The binder covers a patch on the C-terminal domain of a bacterial ketopantoate reductase, where helices and neighboring loops present hydrophobic side chains bordered by charged ones. All structures and binding effects described here are computed, not measured.

Target sequence: MKILKNPFWEKFLLISAFSGVGAVTRVPIGIIRSFPETRKLLNDAMKEVMQVANARGVNLDQISLKKTWDFFDNLPPQGTASMQRDIMDGKPSELESQTGTIVRYGKESNVPTPINTFIYNSLLPVEKIARGLLNIAG

Starting binder: DDDDDDDDEELDELLERAMEKVIERMKENGGNFDFEDLLDFVEEGEDLDTEEWWKVLYELIKVIKLLQERAQ

Predicted structure:
């Protein structure tokens, strides 16, 4: 009998951290991973997601982090995330379901998420503008 | 009983289907690669455990890199 295991948190780790960092940096993975400043930013964003997952009973550890970095380091350098592209185009994005989820789960689990909270707060105004919920003129 | 052989055949079939979809999407996008396309194709194998999921992802990246090198 095959035991079915859903890699939801591995997928979420990949998607949410890259999408958030990509959206605020506005550059593809090749640049993010090669500049020490943005590589650290992405790494710290991922560690917050892992801490949130662990507080919720999902075991993401240094092996998970290493596999995720191996993936990002081998991804074609022009790679971008869907949320990143939507935000750059001024379109409604998955900000609430991706970065927003990390922030909410962090609050519920008493896990600090300063990197993801900064990203979320920084992107929230343009998200509201894109959705017609906030006007530039006030 | 050959449960391991059955699992390998299912994974090989998923990988072949995923590779075909990657090739099709790259033709549609003029050879461009989209990060979420990889995840979408692996998500069609919803029964994958974590190790199988990573295995498929890594094999797809290898194929994409080879195709991009040949196209240049």
């Amino acid at each position: 009998m095959k035991i079915l295991k859903n890699p939801f948190w591995e997928k979420f780790l990949l998607i949410s951290a890259f999408s958030g960092v990509g959206a605020v940096t506005r550059v593809p993975i090749g640049i993010i991973r090669s500049f020490p400043e943005t590589r650290k930013l992405l790494n710290d964003a991922m560690k917050e997601v892992m801490q949130v997952a662990n507080a919720r009973g999902v075991n993401l550890d240094q092996i998970s982090l290493k596999k995720t970095w191996d993936f990002f380091d081998n991804l074609p350098p022009q790679g971008t995330a869907s949320m990143q592209r939507d935000i750059m185009d001024g379109k409604p994005s998955e900000l609430e379901s991706q970065t927003g989820t990390i922030v909410r789960y962090g609050k519920e689990s008493n896990v600090p998420t300063p990197i993801n909270t900064f990203i979320y707060n920084s992107l929230l105004p343009v998200e509201k503008i894109a959705r017609g919920l906030l006007n530039i003129a006030g | 009983d050959d449960d391991d052989d059955d699992d390998d055949e299912e994974l090989d079939e998923l990988l072949e289907r995923a590779m075909e979809k990657v090739i099709e999407r790259m033709k549609e996008n003029g050879g461009n690669f989209d990060f979420e396309d990889l995840l979408d194709f692996v998500e069609e194998g919803e029964d994958l455990d974590t190790e199988e999921w990573w295995k498929v992802l890594y094999e797809l990246i290898k194929v994409i890199k080879l195709l991009q090198e040949r196209a240049q």

The binder's second and third helices initially lie against the target's Leu14, Ile15 and Phe71. Each trial modifies the working design, the best so far. Swapped residues are always the binder's, and their contact partners the target's.

The first trial puts tyrosine in place of Phe33, isoleucine in place of Asp34, valine in place of Phe35 and aspartate in place of Glu36, for a large predicted gain. Tyr33 keeps Leu75 and adds hydrogen bonds to the backbone of Pro76 and Gly79. Ile34 trades a salt bridge with Arg85 for packing on Ala81, Ser82 and Arg85. Val35 gives up Leu14 and Leu75 but forms a backbone hydrogen bond with Thr80. Asp36 retains the bond to Ser82's backbone and reaches Ile15, though it lies near like-charged Glu94. A closer fit to the target's loop probably explains the gain, and all four swaps are carried forward.

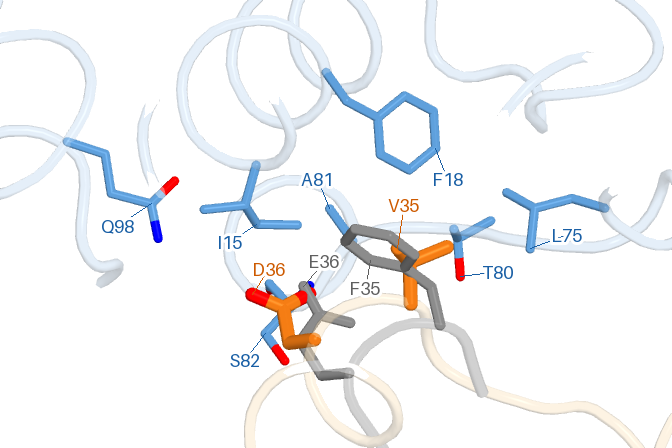
Valine in place of Phe35 and aspartate in place of Glu36 near target Ile15, Phe18, Thr80 and Ser82, with old side chains gray, new ones orange and target residues blue. Here and below, any dashes link polar atoms that lie close in one sampled model; the text counts only contacts that most of the models share.

With serine in place of Glu43 and phenylalanine in place of Tyr58, the binder is expected to be stronger. Ser43 forfeits a salt bridge with Lys11, while Phe58 stays against Asp70 and Phe71 but lacks the hydroxyl that bonded to Lys67's backbone. These losses do not explain the improvement, but both swaps join the working design.

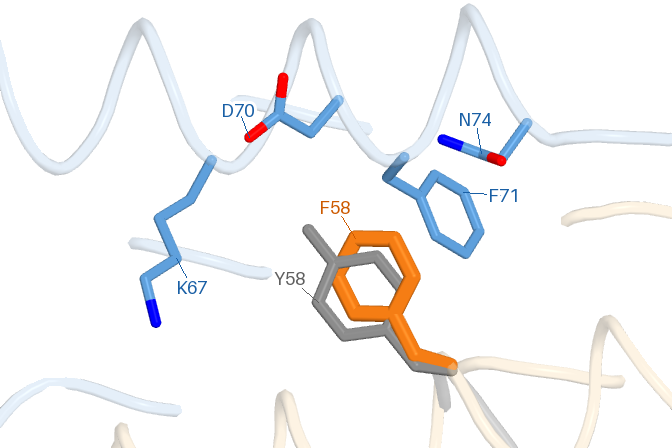
Phenylalanine in place of Tyr58, with target Lys67, Asp70 and Phe71.

Asparagine in place of Asp2 and aspartate in place of Asn32 leave predicted binding about the same. Position 2 stays off the target and Asp32 only grazes Arg85. Neither is kept.

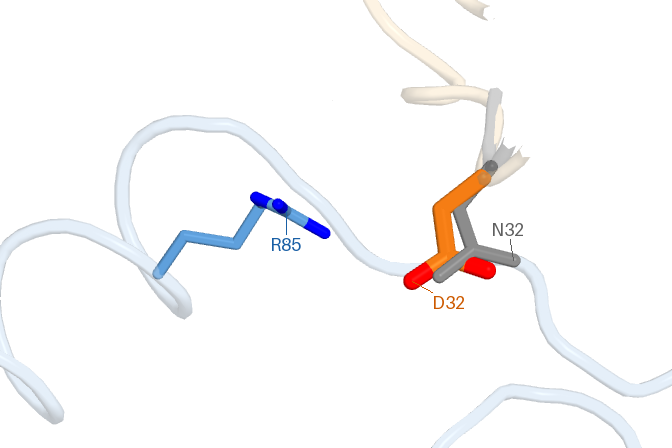
Aspartate in place of Asn32, with target Arg85.

Next come asparagine in place of Tyr33, tyrosine in place of Asp36, glycine in place of Asp40 and isoleucine in place of Leu48, which rank far lower. No reliable pose emerges. Removing Tyr33's grip on the loop, or Asp40's salt bridge with Lys11, could contribute.

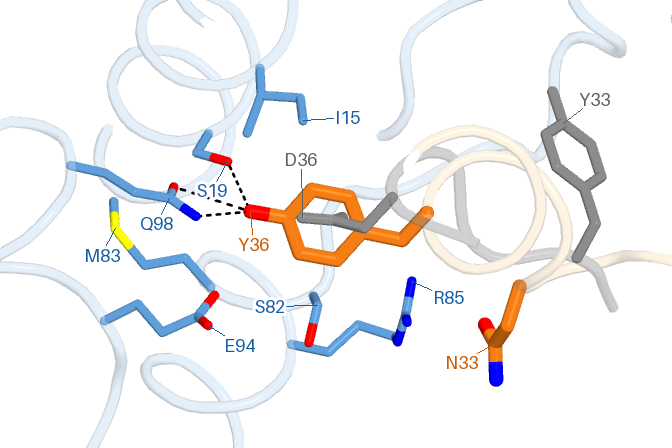
Tyrosine in place of Asp36 and asparagine in place of Tyr33, with target Ile15, Ser82 and Arg85.

Aspartate in place of Ile34, methionine in place of Asp36, tyrosine in place of Trp53 and threonine in place of Ile64 bring a large predicted loss. Asp34 restores the Arg85 salt bridge, but Met36 loses the Ser82 hydrogen bond, Tyr53 leaves Glu10 and Lys11 for Pro7, and Thr64 scarcely reaches Pro76. The recovered charge pair apparently cannot compensate.

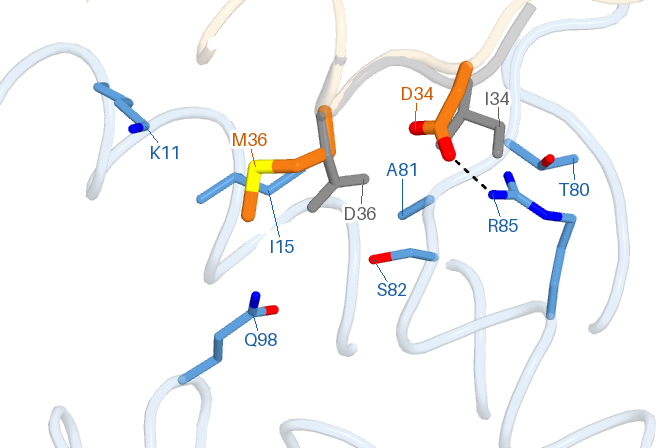
Methionine in place of Asp36 and aspartate in place of Ile34, with target Ile15, Ser82 and Arg85.

Methionine in place of Asp36, phenylalanine in place of Asp40, leucine in place of Phe58 and methionine in place of Ile61 are predicted to impair binding severely. The placement becomes uncertain. Plausibly, it suffers from losing the acids facing Ser82 and Lys11 while two residues resting on Phe71 change shape.

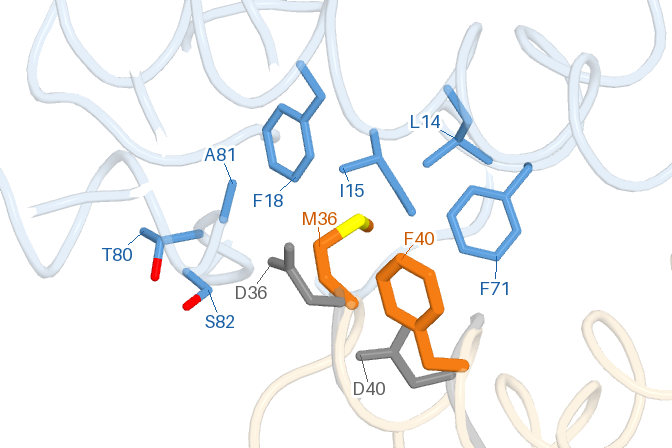
Methionine in place of Asp36 and phenylalanine in place of Asp40, with target Leu14, Ile15 and Ser82.

A design with isoleucine in place of Leu39, serine in place of Asp47, leucine in place of Phe58 and glutamate in place of Lys65 ranks lower. Ile39 keeps the same partners, but Ser47 leaves Leu4, Leu58 loses Asp70, and Glu65 drops the hydrogen bond to Asn74's backbone. Glutamate cannot donate to a carbonyl as lysine can, which may be part of the cost.

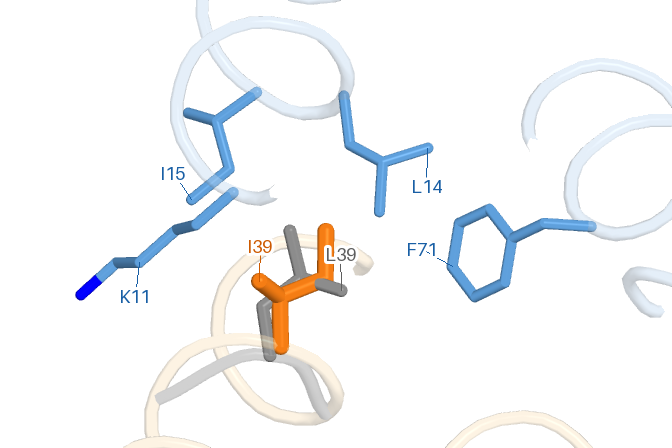
Isoleucine in place of Leu39, with target Lys11, Leu14, Ile15 and Phe71.

Tyrosine in place of Asn29, glutamate in place of Asp36, tyrosine in place of Leu57 and tryptophan in place of Ile61 are expected to reduce affinity sharply. There is no dependable pose to inspect. Leu57 and Ile61 both sit on Phe71, so larger rings may crowd it.

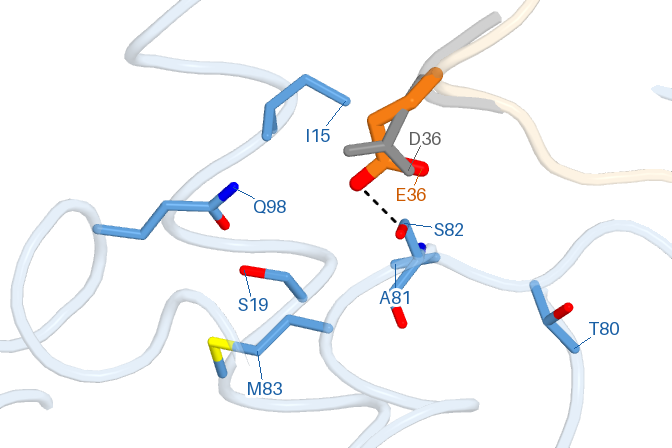
Glutamate in place of Asp36, with target Ile15, Ala81 and Ser82.

Isoleucine in place of Leu39, tyrosine in place of Asp40, tyrosine in place of Thr50 and glycine in place of Phe58 give a predicted loss. Ile39 again preserves its contacts and Tyr50 adds Lys67, but positions 40 and 58 disengage. The missing Lys11 salt bridge and the missing ring over Phe71 are likely causes, and glycine may also loosen the helix.

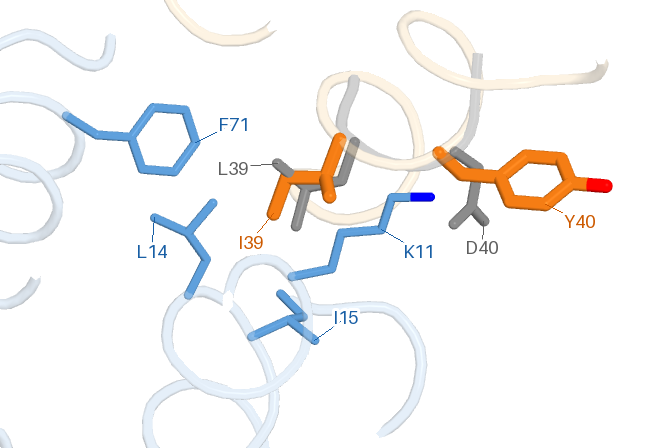
Isoleucine in place of Leu39 and tyrosine in place of Asp40, with target Lys11, Leu14 and Phe71.

With leucine in place of Lys27 and valine in place of Thr50, the ranking hardly moves. Leu27 makes no lasting contact. Val50 keeps Glu10 and adds Pro7 and a backbone hydrogen bond with Lys5, without evident benefit, so the working design stands.

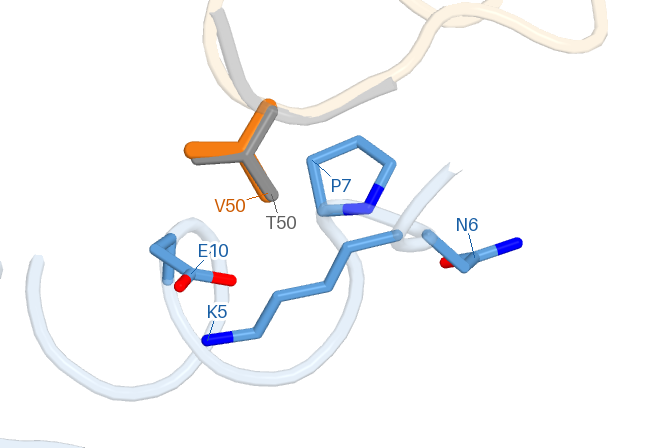
Valine in place of Thr50, with target Lys5, Pro7 and Glu10.

Tyrosine in place of each of Asn29, Asp36 and Leu48, with histidine in place of Thr50, is expected to make a much weaker binder. The model finds no convincing pose. Of the original residues, Asp36 is the most engaged, and a ring may not fit its niche beside Ser82.

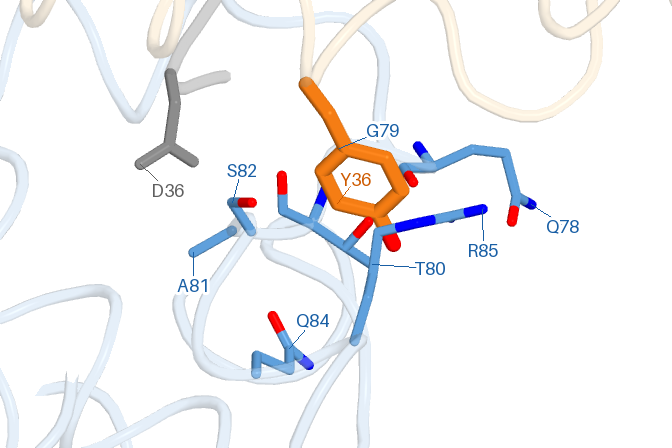
Tyrosine in place of Asp36, overlaid on the earlier design's pose, with target Thr80, Ala81 and Ser82.

Phenylalanine in place of Val35, tyrosine in place of Leu39, isoleucine in place of Trp53 and histidine in place of Lys65 rank far lower. Phe35 reaches Leu14, Phe72 and Leu75, and His65 keeps the bond to Asn74. However, Tyr39 loses Ile15 and Phe71, and Ile53 comes away from Glu10 and Lys11. Extra bulk at one position seems unable to replace packing along both helices.

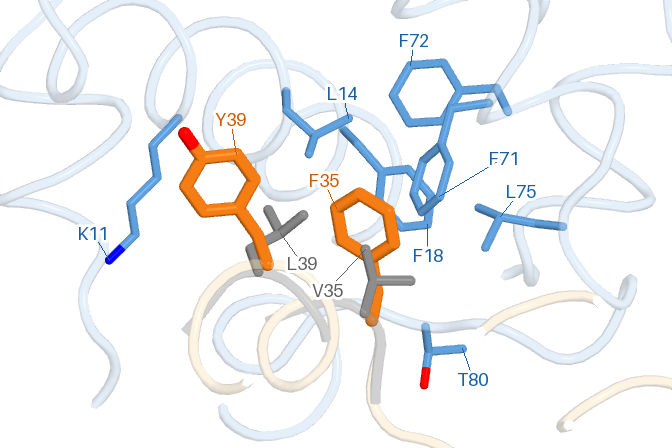
Phenylalanine in place of Val35 and tyrosine in place of Leu39, with target Leu14, Phe18 and Phe71.

Valine in place of Thr50 and leucine in place of Ala71 produce no clear predicted change. Val50 again bonds to Lys5 through its backbone, while the binder's Leu71 stays off the interface. Neither is carried forward.

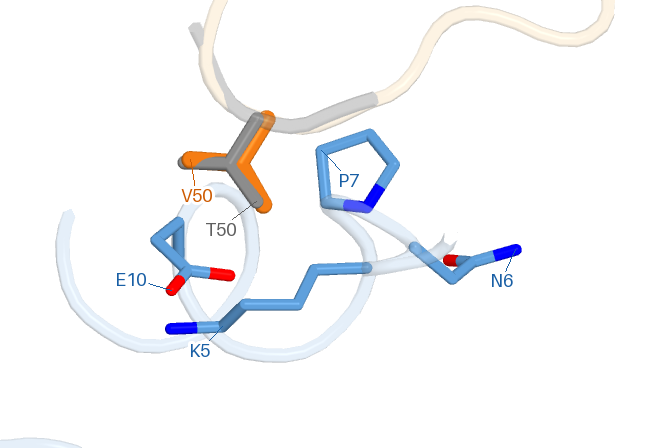
Valine in place of Thr50, with target Lys5, Asn6, Pro7 and Glu10.

Threonine in place of Asp4, serine in place of Met19, aspartate in place of Asn32 and alanine in place of Val42 are predicted to improve binding. None touches the target steadily, before or after. Elsewhere, the binder's Leu38 gains Phe71 and Phe58 gains Asn74, while Val35 loses Ile15. The helices may settle differently, though the contacts give no firm explanation. All four enter the working design.

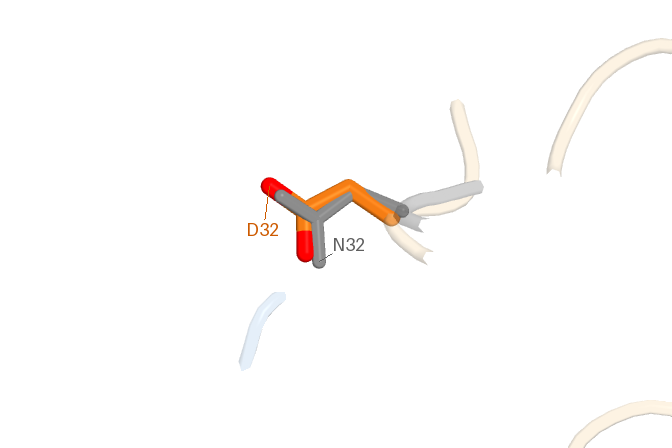
Aspartate in place of Asn32, with no target residue near enough to draw.

Alanine in place of Val35, proline in place of Leu38, lysine in place of Leu39 and histidine in place of Ile64 cause a large predicted loss. No trustworthy pose remains. Three of the original residues pack on Phe71, and proline probably distorts the helix while lysine brings charge into a hydrophobic patch.

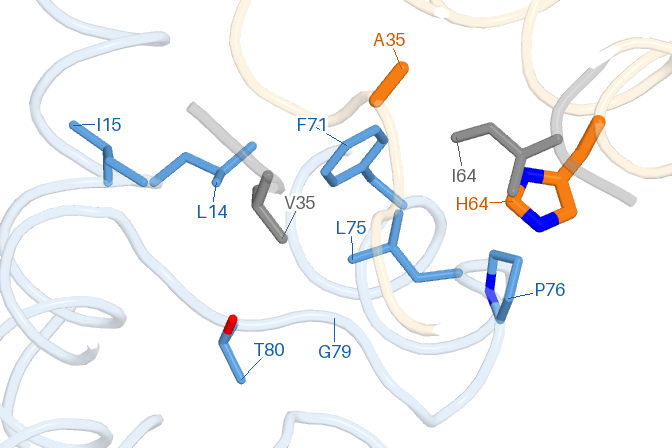
Alanine in place of Val35 and histidine in place of Ile64, overlaid on the earlier design's pose, with target Phe71, Pro76 and Thr80.

Tryptophan in place of Tyr33, serine in place of Asp36, threonine in place of Ser43 and methionine in place of Gln68 are expected to reduce affinity. Trp33 still covers the loop but loses the hydrogen bonds to Pro76 and Gly79. Ser36 keeps its bond to Ser82 while shedding Ile15 and Ala81. Thr43 and Met68 change little. The looser fit to the loop may outweigh new bonds to Arg85 and Lys5.

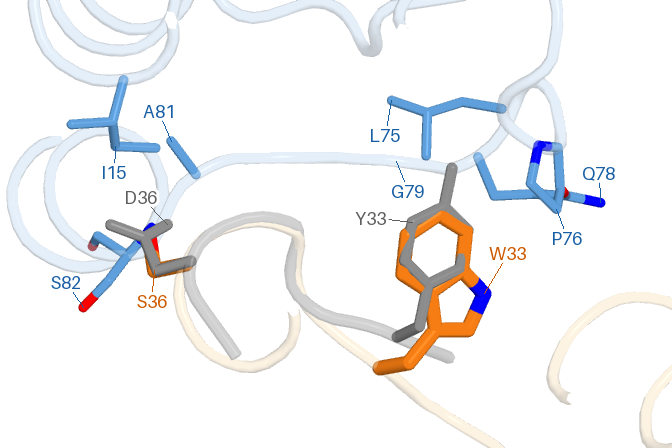
Tryptophan in place of Tyr33 and serine in place of Asp36, with target Pro76, Gly79 and Ser82.

The best design, ranked far above the start and with a confidently predicted interface, combines the swaps of the first, second and fourteenth trials: DDDTDDDDEELDELLERASEKVIERMKENGGDYIVDDLLDFASEGEDLDTEEWWKVLFELIKVIKLLQERAQ

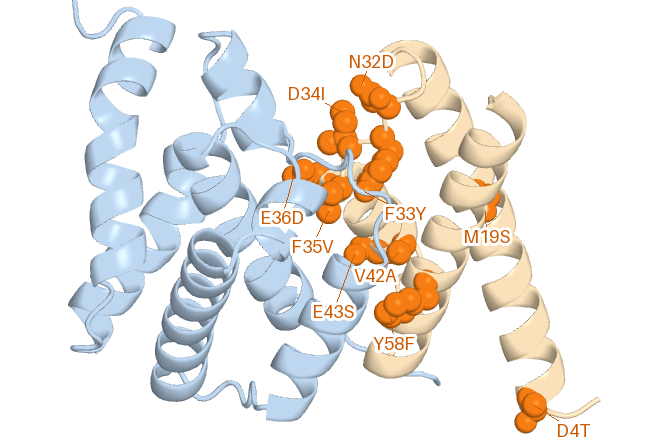
The final complex, with the target pale blue, the binder pale orange and side chains that differ from the start as orange spheres.

On this target, the predictions favor hydrophobic cover of Phe71 and its neighbors by the binder's Val35, Leu38, Leu39, Trp54, Leu57, Phe58 and Ile61, with Trp53 lying along Glu10 and Lys11. They also favor a close fit to the target's loop from Leu75 onward: tyrosine at binder position 33 to bond to its backbone, a branched hydrophobic residue at 34, a compact one at 35, and aspartate at 36 against Ser82. At the rim, the preferred designs have an acid at 40 for Lys11 and a hydrogen-bond donor at 65 for Asn74.

The predictions disfavor combinations that replace Asp36 or Asp40, shrink Trp53 or Phe58, or introduce large rings, charge or proline around the target's Phe71. Because the swaps always come in groups, these preferences are inferences, and no single swap's contribution is established.